# Antibody substitutions against TFB5

The target is general transcription and DNA repair factor IIH subunit TFB5, from Magnoliopsida.

Target sequence: MVNATKGLFVSCDIPMAQFIVNLNASLPAAHKFIIHVLDSTHFFVQPDVAGMIRSAISEFRDQNSYEKPT

Starting antibody Fv, numbered sequentially along each chain: VH: EVKLVESGGGLVQPGGSLKLSCATSGFTFSDADMYWVRQNSEKRLEWVAFINWDGSEKFYADIVKGRFTISRDNAKNTLYLQMSRLKSEDTAMYYCTRAMESISTGDHTPATLEDWGQGTLVTVSA VL: DIQMTQTTSSLSASLGDRVTISCRASQDISNYLNWYQQKPDGTVKLLIFYASTLYSGVPSRFSGSGSGTDYSLTISNLEQEDIATYFCQQGSKRPYTFGGGTKLEIL

The predicted pose of the binder on its target:
């Protein structure tokens, strides 16, 4: 039986999803945070990066001036 | 190890009141959104109430609105459900549940119930 | 309210079998579909979230599939510990509703 890893469920639009994937890809292996890519707009990520993800989403919105999808 | 331990259930007459407690350990309670879910004698599960991590948001199922109050004490790692004006249809096993942490850019946060307590039985009978 | 229907209320199967439990939503729930296991003692555990993602610590013989309104839980190589009632639940829109459950018995 494998010890379970708790995680954080992330749901976002396609531009934000690509931003998150690219952010993860830019990190060294020890700091990679994506546990599962569930689909193109949904991820399961390490729980300790919640603040980083929220900050990155906020910064992405400010730089790109996009509207949230519905 | 995540633990959720409900207490405060019992037998009460219609119109009565009870306060349920859920003592928690094994996680940072003040970061977690919490739910109450109940299961009736026909084994149907029903969402009852929601409270977010700091208690600033609370939502109720329509059938309990105005009669039940969800609350939390983050210093004591405890979730509460104050039940008033109880009816026979409120008879159920009441489960304390911890929501899966999530971030959503959409209009709502999806609900997934990651951890469940063992439940506390509430019986409303004359 | 979104109705969640599990048309099969009970199933019987043998050890080692593969079973599939169905769940249908009254409207599109966009894969916000969870599966829970309730053991006979009342203990409830999350098995699958977001339609097909296996929760940590859940045996790989459990799997989820489906999309839109039609979803399934498949259990391969049934074991004695799989005796339980299985509930689907939509997490898309309040009130977050549950299916009626499917009780699995092992012959």
């Amino acid at each position: 039986m494998v010890n379970a890893t708790k995680g954080l469920f992330v749901s976002c639009d396609i531009p934000m999803a690509q931003f998150i994937v690219n952010l993860n890809a830019s990190l060294p292996a020890a700091h990679k945070f994506i546990i599962h890519v569930l689909d193109s707009t949904h991820f399961f990520v390490q729980p300790d990066v919640a603040g980083m993800i929220r900050s990155a989403i906020s910064e992405f919105r400010d730089q790109n001036s996009y509207e949230k999808p519905t | 190890e995540v633990k959720l331990v409900e207490s405060g259930g019992g037998l009460v007459q219609p119109g009565g009141s009870l306060k349920l407690s859920c003592a928690t350990s094994g996680f940072t309670f003040s970061d977690a959104d919490m739910y109450w879910v109940r299961q009736n004698s026909e084994k149907r599960l029903e969402w009852v109430a929601f409270i977010n991590w700091d208690g600033s948001e609370k939502f109720y199922a329509d059938i309990v609105k105005g009669r039940f109050t969800i609350s939390r004490d983050n210093a004591k790692n405890t979730l509460y459900l104050q039940m008033s004006r109880l009816k026979s249809e409120d008879t159920a096993m009441y489960y304390c549940t911890r929501a899966m942490e999530s971030i959503s850019t959409g209009d709502h946060t999806p609900a997934t119930l990651e951890d469940w307590g063992q439940g506390t039985l509430v019986t409303v009978s004359a | 309210d979104i109705q969640m229907t599990q048309t099969t209320s009970s199933l019987s199967a043998s050890l080692g079998d593969r079973v599939t439990i169905s769940c249908r939503a009254s409207q599109d729930i966009s894969n916000y579909l969870n599966w829970y296991q309730q053991k006979p003692d009342g203990t409830v555990k999350l098995l699958i979230f977001y339609a097909s993602t296996l929760y940590s610590g859940v045996p790989s013989r459990f799997s989820g599939s489906g999309s839109g309104t039609d979803y399934s839980l498949t259990i391969s190589n049934l074991e004695q510990e799989d005796i339980a009632t299985y509930f689907c639940q939509q997490g898309s829109k309040r009130p977050y509703t549950f299916g009626g459950g499917t009780k699995l018995e092992i012959l």

All structures and binding changes here were predicted by a computational model, not measured.

## 1. Heavy-chain R98Y

R98Y, in CDR-H3, was predicted to leave binding essentially unchanged. Heavy-chain Arg98 had placed a positive charge near target Lys6. Tyrosine only grazed that lysine, while heavy-chain Glu114 came to pack against it. Any repulsion was apparently minor, and the starting design remained the reference for comparison.

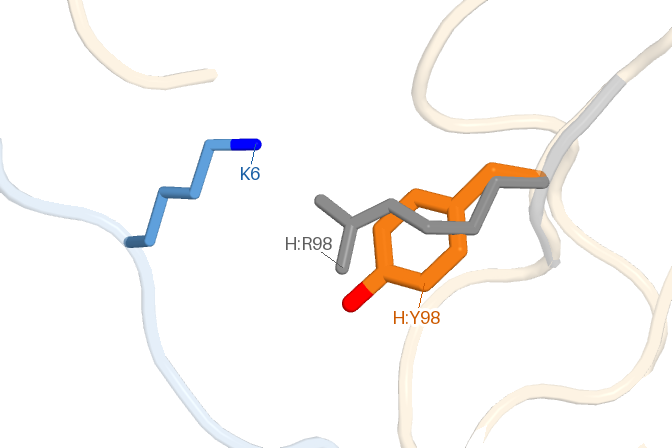
Heavy-chain R98Y near target Lys6, with the old binder overlaid on the new pose (old side chain gray, new orange, target blue). The close-ups each come from a single predicted structure, whose polar contacts are dashed; the text counts only contacts that most of the models share.

## 2. Heavy-chain T105I

T105I, also in CDR-H3, came out level with the reference in the prediction. Like threonine, isoleucine made a backbone hydrogen bond with target Ser11 and packed against Cys12 and Ile57. It also reached target Met16, and light-chain Thr53 met target His36, but the extra packing brought no clear benefit.

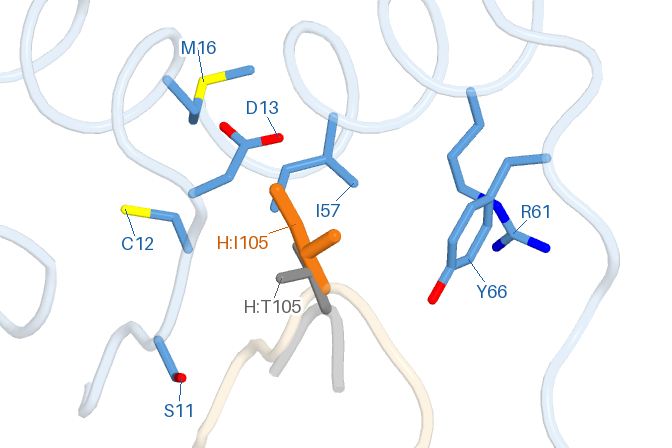
Heavy-chain T105I among target Ser11, Cys12, Met16 and Ile57.

## 3. Heavy-chain S104P

S104P was predicted to diminish binding. Heavy-chain Ser104 had only brushed target Ser11, and the candidate gave no reliable pose. Its neighbors, heavy-chain Ile103 and Thr105, had hydrogen-bonded to the target's backbone, so rigid proline may have distorted an important stretch of CDR-H3.

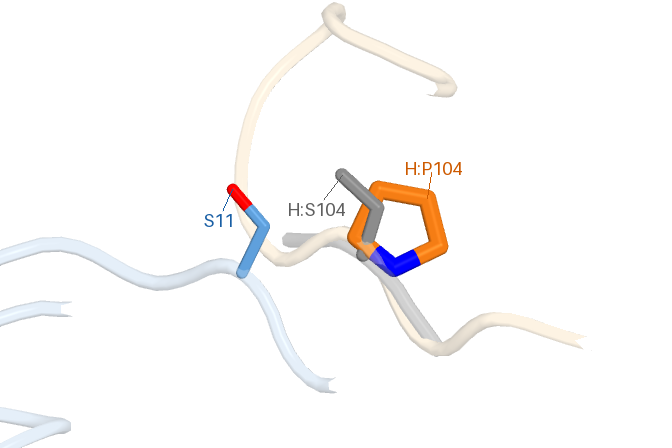
Heavy-chain S104P beside target Ser11.

## 4. Light-chain S56L

Predicted affinity held steady with S56L in CDR-L2. Serine had packed against target Ala4 and Thr5 and hydrogen-bonded to the Thr5 backbone. Leucine, lacking a hydroxyl, rested against target Lys6 instead, seemingly an even trade.

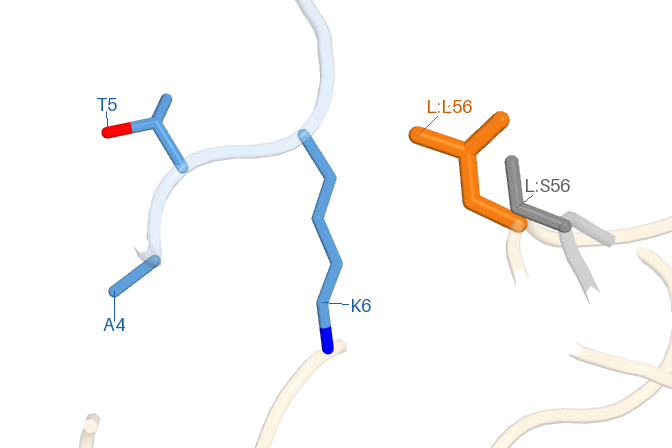
Light-chain S56L near target Ala4, Thr5 and Lys6.

## 5. Heavy-chain T105E

T105E was predicted to be tolerated, without gain. Glutamate kept the backbone bond to target Ser11, traded Ile57 packing for Met16, formed a salt bridge with Arg61 and hydrogen-bonded to the Asp13 backbone. However, it also sat near Asp13's negative charge. Heavy-chain Asp115 lost its salt bridge with target Lys6, and light-chain Tyr32 its hydrogen bond to target Ser11. Gains and losses may have cancelled.

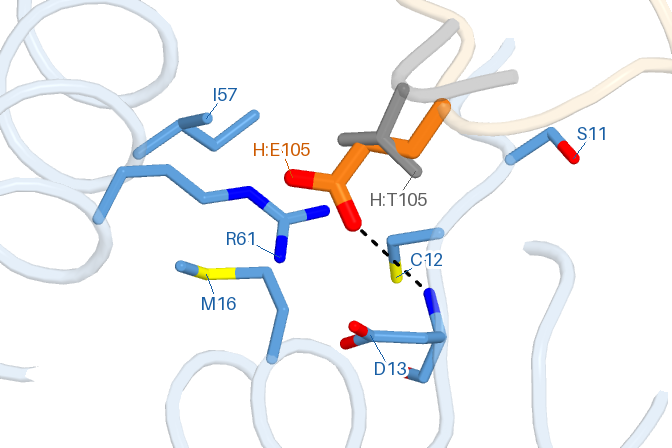
Heavy-chain T105E with target Ser11, Asp13, Met16 and Arg61.

## 6. Light-chain Y55R

Y55R, in CDR-L2, was expected to have little effect on affinity. Tyrosine had grazed target Lys6, and arginine made similarly faint contact with Ala4. The salt bridge between heavy-chain Asp115 and target Lys6 disappeared again, hinting that it contributed little.

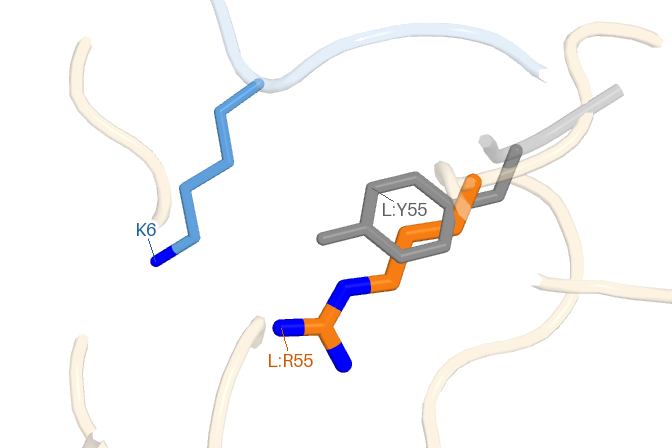
Light-chain Y55R near target Lys6.

## 7. Heavy-chain D115Q

With D115Q, in CDR-H3, predicted binding stayed about the same. Neutral glutamine gave up the salt bridge to target Lys6 and found no lasting contact. Charge pairs exposed to water often add little, which could explain why this one was dispensable.

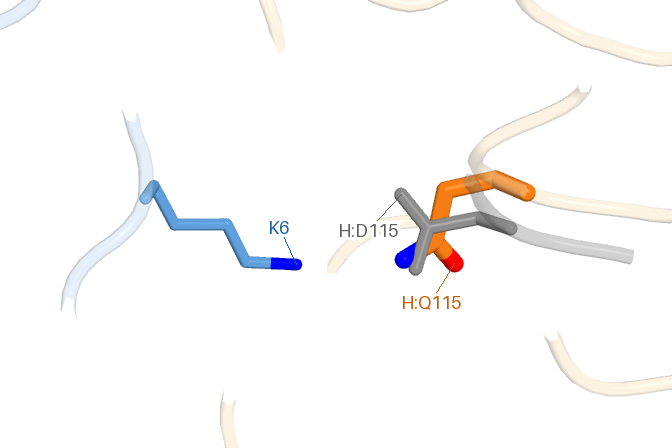
Heavy-chain D115Q near target Lys6.

## 8. Heavy-chain S102N/T105D and light-chain Y32I/Y50S

Together, heavy-chain S102N/T105D and light-chain Y32I/Y50S were predicted to be severely damaging. Heavy-chain Ser102 and both light-chain tyrosines had packed against target Phe9, the tyrosines also hydrogen-bonding to His42, while heavy-chain Thr105 had lain against target Cys12 and Ile57. No dependable pose emerged, and this candidate alone could not show which substitution was responsible.

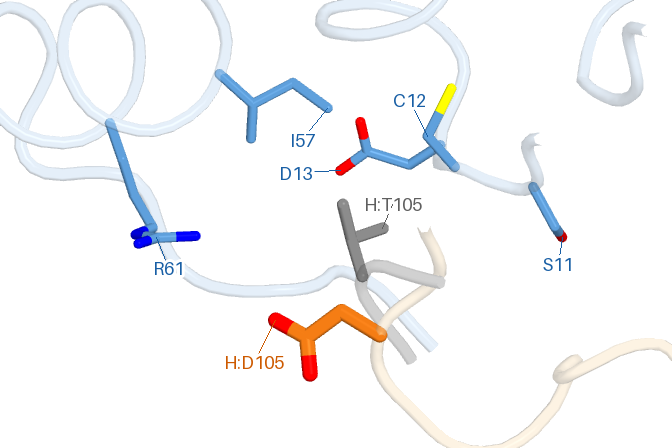
Heavy-chain T105D with target Ser11, Cys12, Asp13, Ile57 and Arg61.

## 9. Light-chain Y50S

Y50S alone came out far behind in the prediction. In CDR-L2, Tyr50 had packed against target Phe9, Leu38, Asp39 and His42 and hydrogen-bonded to the last two. Serine retains a hydroxyl but lacks the ring's surface and reach, a likely reason the pose became uncertain. This substitution could by itself account for the previous result.

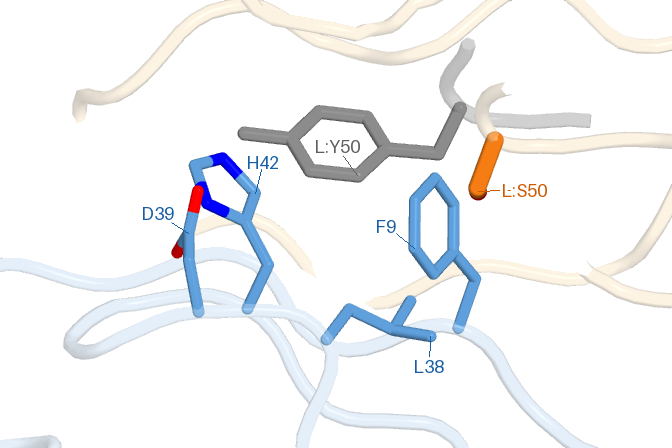
Light-chain Y50S facing target Phe9, Leu38, Asp39 and His42.

## 10. Heavy-chain E101M

E101M, in CDR-H3, was predicted to boost binding. Methionine preserved glutamate's packing on target Leu8 and backbone hydrogen bond with Phe9, and added contact with Thr5. An uncharged, flexible side chain probably suited the leucine better than a carboxylate did. Although the heavy-chain Asp115 salt bridge and light-chain Ser56's contact with target Ala4 were lost, this candidate became the reference.

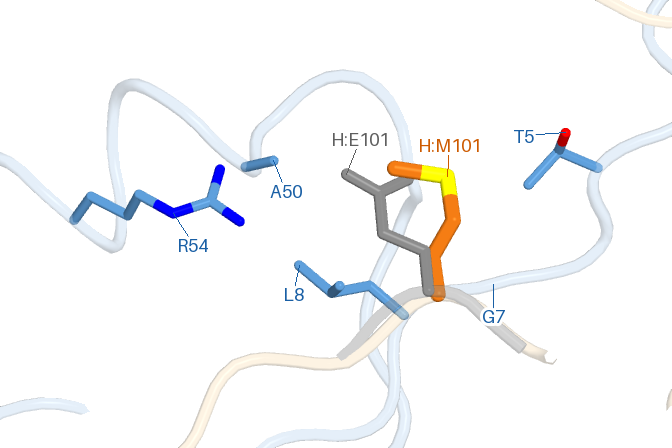
Heavy-chain E101M with target Thr5, Gly7 and Leu8.

## 11. Light-chain Y50R

Predicted affinity decreased sharply with Y50R. Arginine might in principle pair with target Asp39, but the model could not place the candidate with confidence. A flexible, charged side chain was apparently no replacement for the aromatic ring against target Phe9 and Leu38.

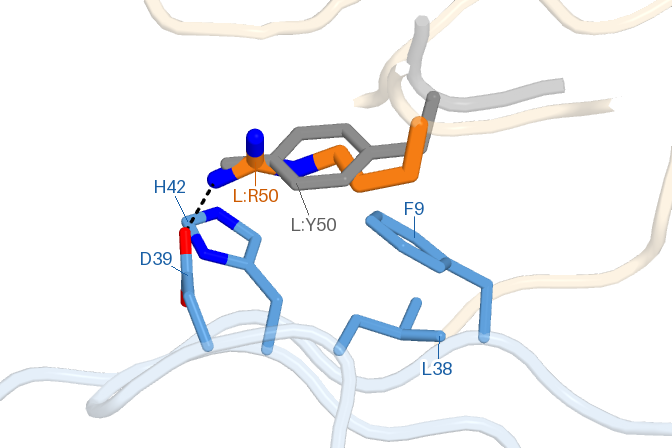
Light-chain Y50R facing target Phe9, Leu38, Asp39 and His42.

## 12. Light-chain Y50E

Y50E was expected to reduce affinity greatly, and it too left the pose unresolved. Glutamate would bring a like charge toward target Asp39. Yet small polar, positive and negative replacements had all fared badly, so the simplest inference was that this site needed tyrosine's ring and well-placed hydroxyl.

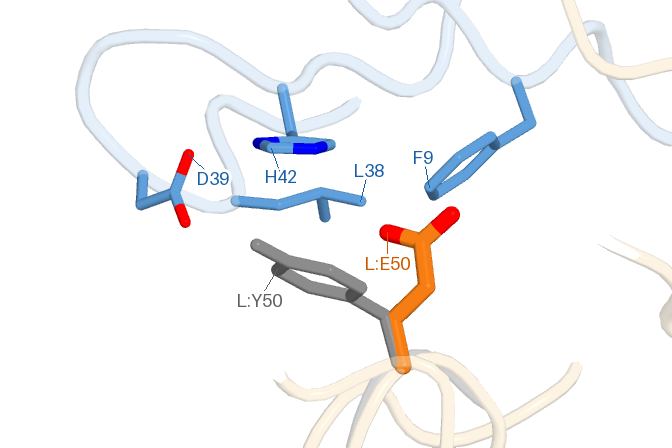
Light-chain Y50E overlaid on the earlier design's pose, with target Phe9, Leu38, Asp39 and His42.

## 13. Heavy-chain I103R

I103R was predicted to be highly damaging. Heavy-chain Ile103 had packed against target Leu8, Ile53 and Arg54, between strand and helix, while its backbone hydrogen-bonded with Phe9 and Ser11. The candidate had no trustworthy pose. Arginine would presumably force a charge into a largely hydrophobic site, close to another arginine.

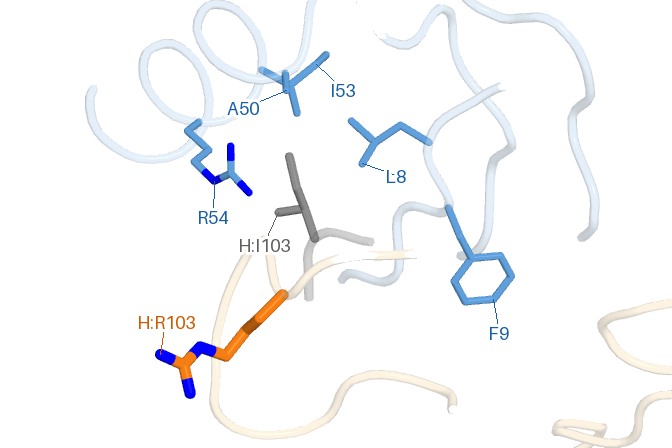
Heavy-chain I103R overlaid on the earlier design's pose, with target Leu8, Phe9, Ile53 and Arg54.

## 14. Heavy-chain S104R

S104R came out behind the reference in the prediction. Arginine, like serine, made only glancing contact with target Ser11, so the contacts did not explain the decline. Since proline had also lost ground, the loop may favor a small, unconstrained residue here.

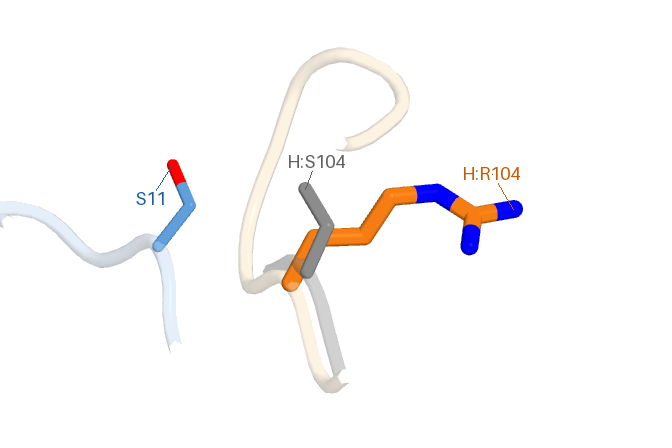
Heavy-chain S104R beside target Ser11.

## 15. Heavy-chain P110W

P110W, in CDR-H3, made no appreciable difference to predicted binding. Proline and tryptophan both packed against target Phe9. There seemed to be room for the larger ring system, but it found no additional partner.

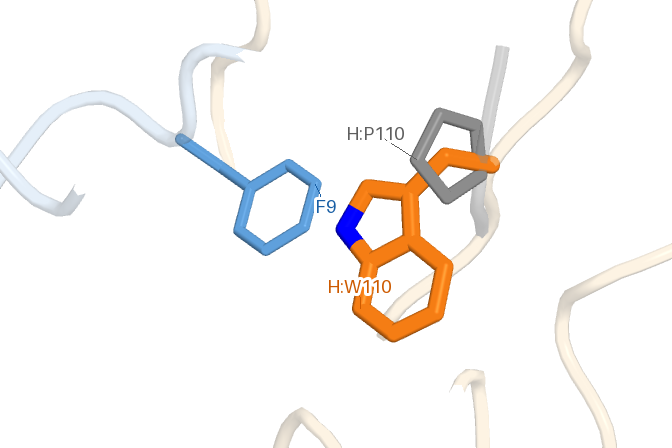
Heavy-chain P110W against target Phe9.

## 16. Heavy-chain S102A/I103L/T105I/T109I

Predicted affinity increased substantially with S102A/I103L/T105I/T109I, all in CDR-H3, and this candidate became the reference. Heavy-chain Ala102 still packed on target Phe9, and heavy-chain Leu103 kept isoleucine's packing and backbone bonds. Heavy-chain Ile105 retained threonine's contacts and added target Asp13 and Phe60. Heavy-chain position 109 had no persistent contact before or after. The backbones of heavy-chain Ser104 and Gly106 gained hydrogen bonds to target Arg61.

A more hydrophobic loop may have settled better against the strand and helix. No single substitution could be credited, however, and T105I alone had been neutral in the starting design.

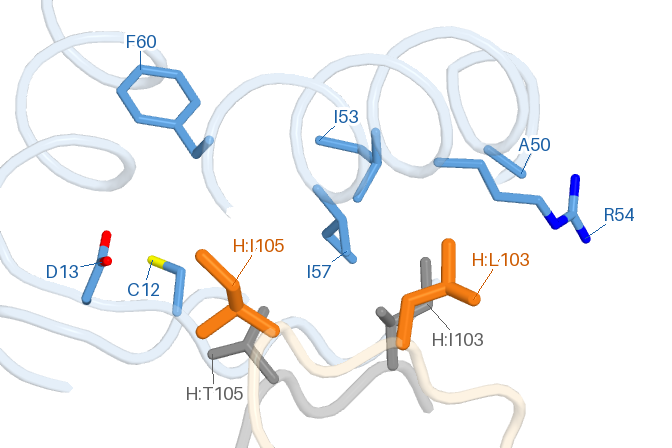
Heavy-chain I103L/T105I with target Cys12, Asp13, Ile53, Arg54, Ile57 and Phe60.

## 17. Heavy-chain G106Y

G106Y was predicted to be advantageous. Glycine had offered a backbone hydrogen bond to target Arg61, whereas tyrosine packed against Cys12. Arg61 also lost its bond to heavy-chain Ser104 but formed a salt bridge with heavy-chain Asp107. The ring plausibly helped by covering surface that glycine could not, and the substitution was carried into the reference.

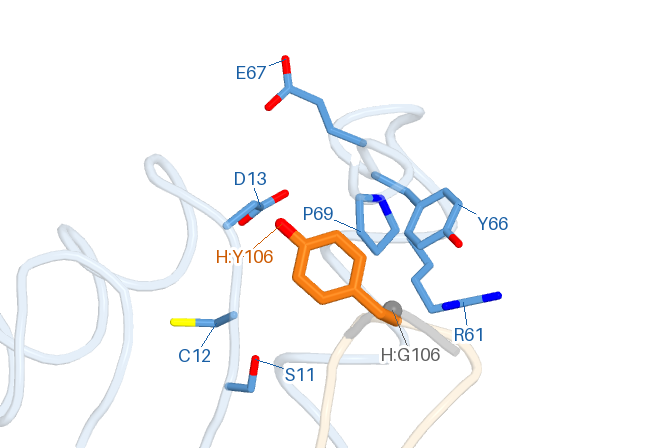
Heavy-chain G106Y near target Cys12, Asp13, Arg61 and Tyr66.

## 18. Heavy-chain D107Q

The prediction put D107Q on a par with the reference, so it was not kept. Glutamine lost the salt bridge with target Arg61 and made no stable contact, while the backbones of heavy-chain Ser104 and Tyr106 bonded to Arg61 instead. That arginine seemed able to switch partners at little cost, suggesting that the previous gain did not depend on the salt bridge.

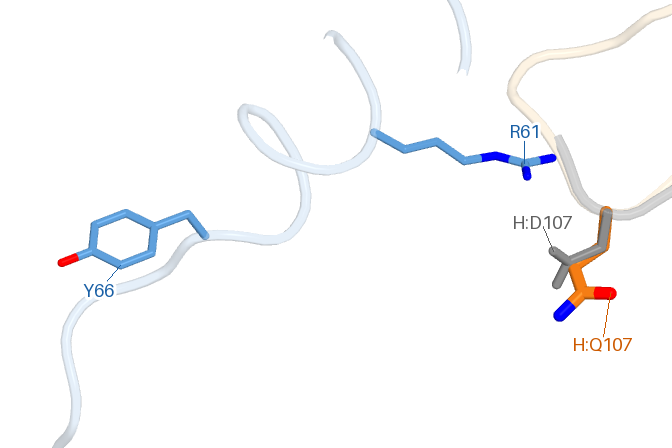
Heavy-chain D107Q near target Arg61 and Tyr66.

## The resulting design

Candidate 17 was the best overall, carrying heavy-chain E101M/S102A/I103L/T105I/G106Y/T109I and an unchanged light chain. It had a confidently modelled interface and was predicted to bind far better than the starting design.

Final sequence: VH: EVKLVESGGGLVQPGGSLKLSCATSGFTFSDADMYWVRQNSEKRLEWVAFINWDGSEKFYADIVKGRFTISRDNAKNTLYLQMSRLKSEDTAMYYCTRAMMALSIYDHIPATLEDWGQGTLVTVSA VL: DIQMTQTTSSLSASLGDRVTISCRASQDISNYLNWYQQKPDGTVKLLIFYASTLYSGVPSRFSGSGSGTDYSLTISNLEQEDIATYFCQQGSKRPYTFGGGTKLEIL

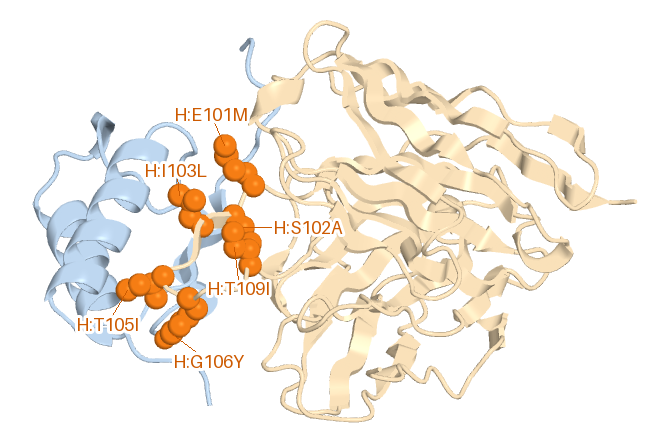
The whole final complex, with the target pale blue, the binder pale orange and side chains that differ from the start as orange spheres.

## What the predictions favor against TFB5

The predictions favored a CDR-H3 running alongside the target's strand, with heavy-chain residues 101, 103 and 105 making backbone hydrogen bonds to target Phe9 and Ser11. Its preferred side chains were mostly hydrophobic: heavy-chain Met101 against target Thr5 and Leu8, leucine or isoleucine at 103 between target Leu8 and Ile53, and Tyr106 against target Cys12. Heavy-chain Ala102, Leu103, Ile105 and Ile109 were supported only as a group.

Light-chain Tyr50 appeared indispensable, supplying a ring for target Phe9 and Leu38 and a hydroxyl for Asp39 and His42. Light-chain Tyr32 and Phe49 also packed on target Phe9, though neither was tested alone.

Adjusting contacts around target Lys6 offered no predicted gain, and the salt bridges to Lys6 and Arg61 were expendable. The changes to avoid were replacing light-chain Tyr50, putting arginine into the hydrophobic site at heavy-chain 103, and exchanging heavy-chain Ser104 for proline or arginine.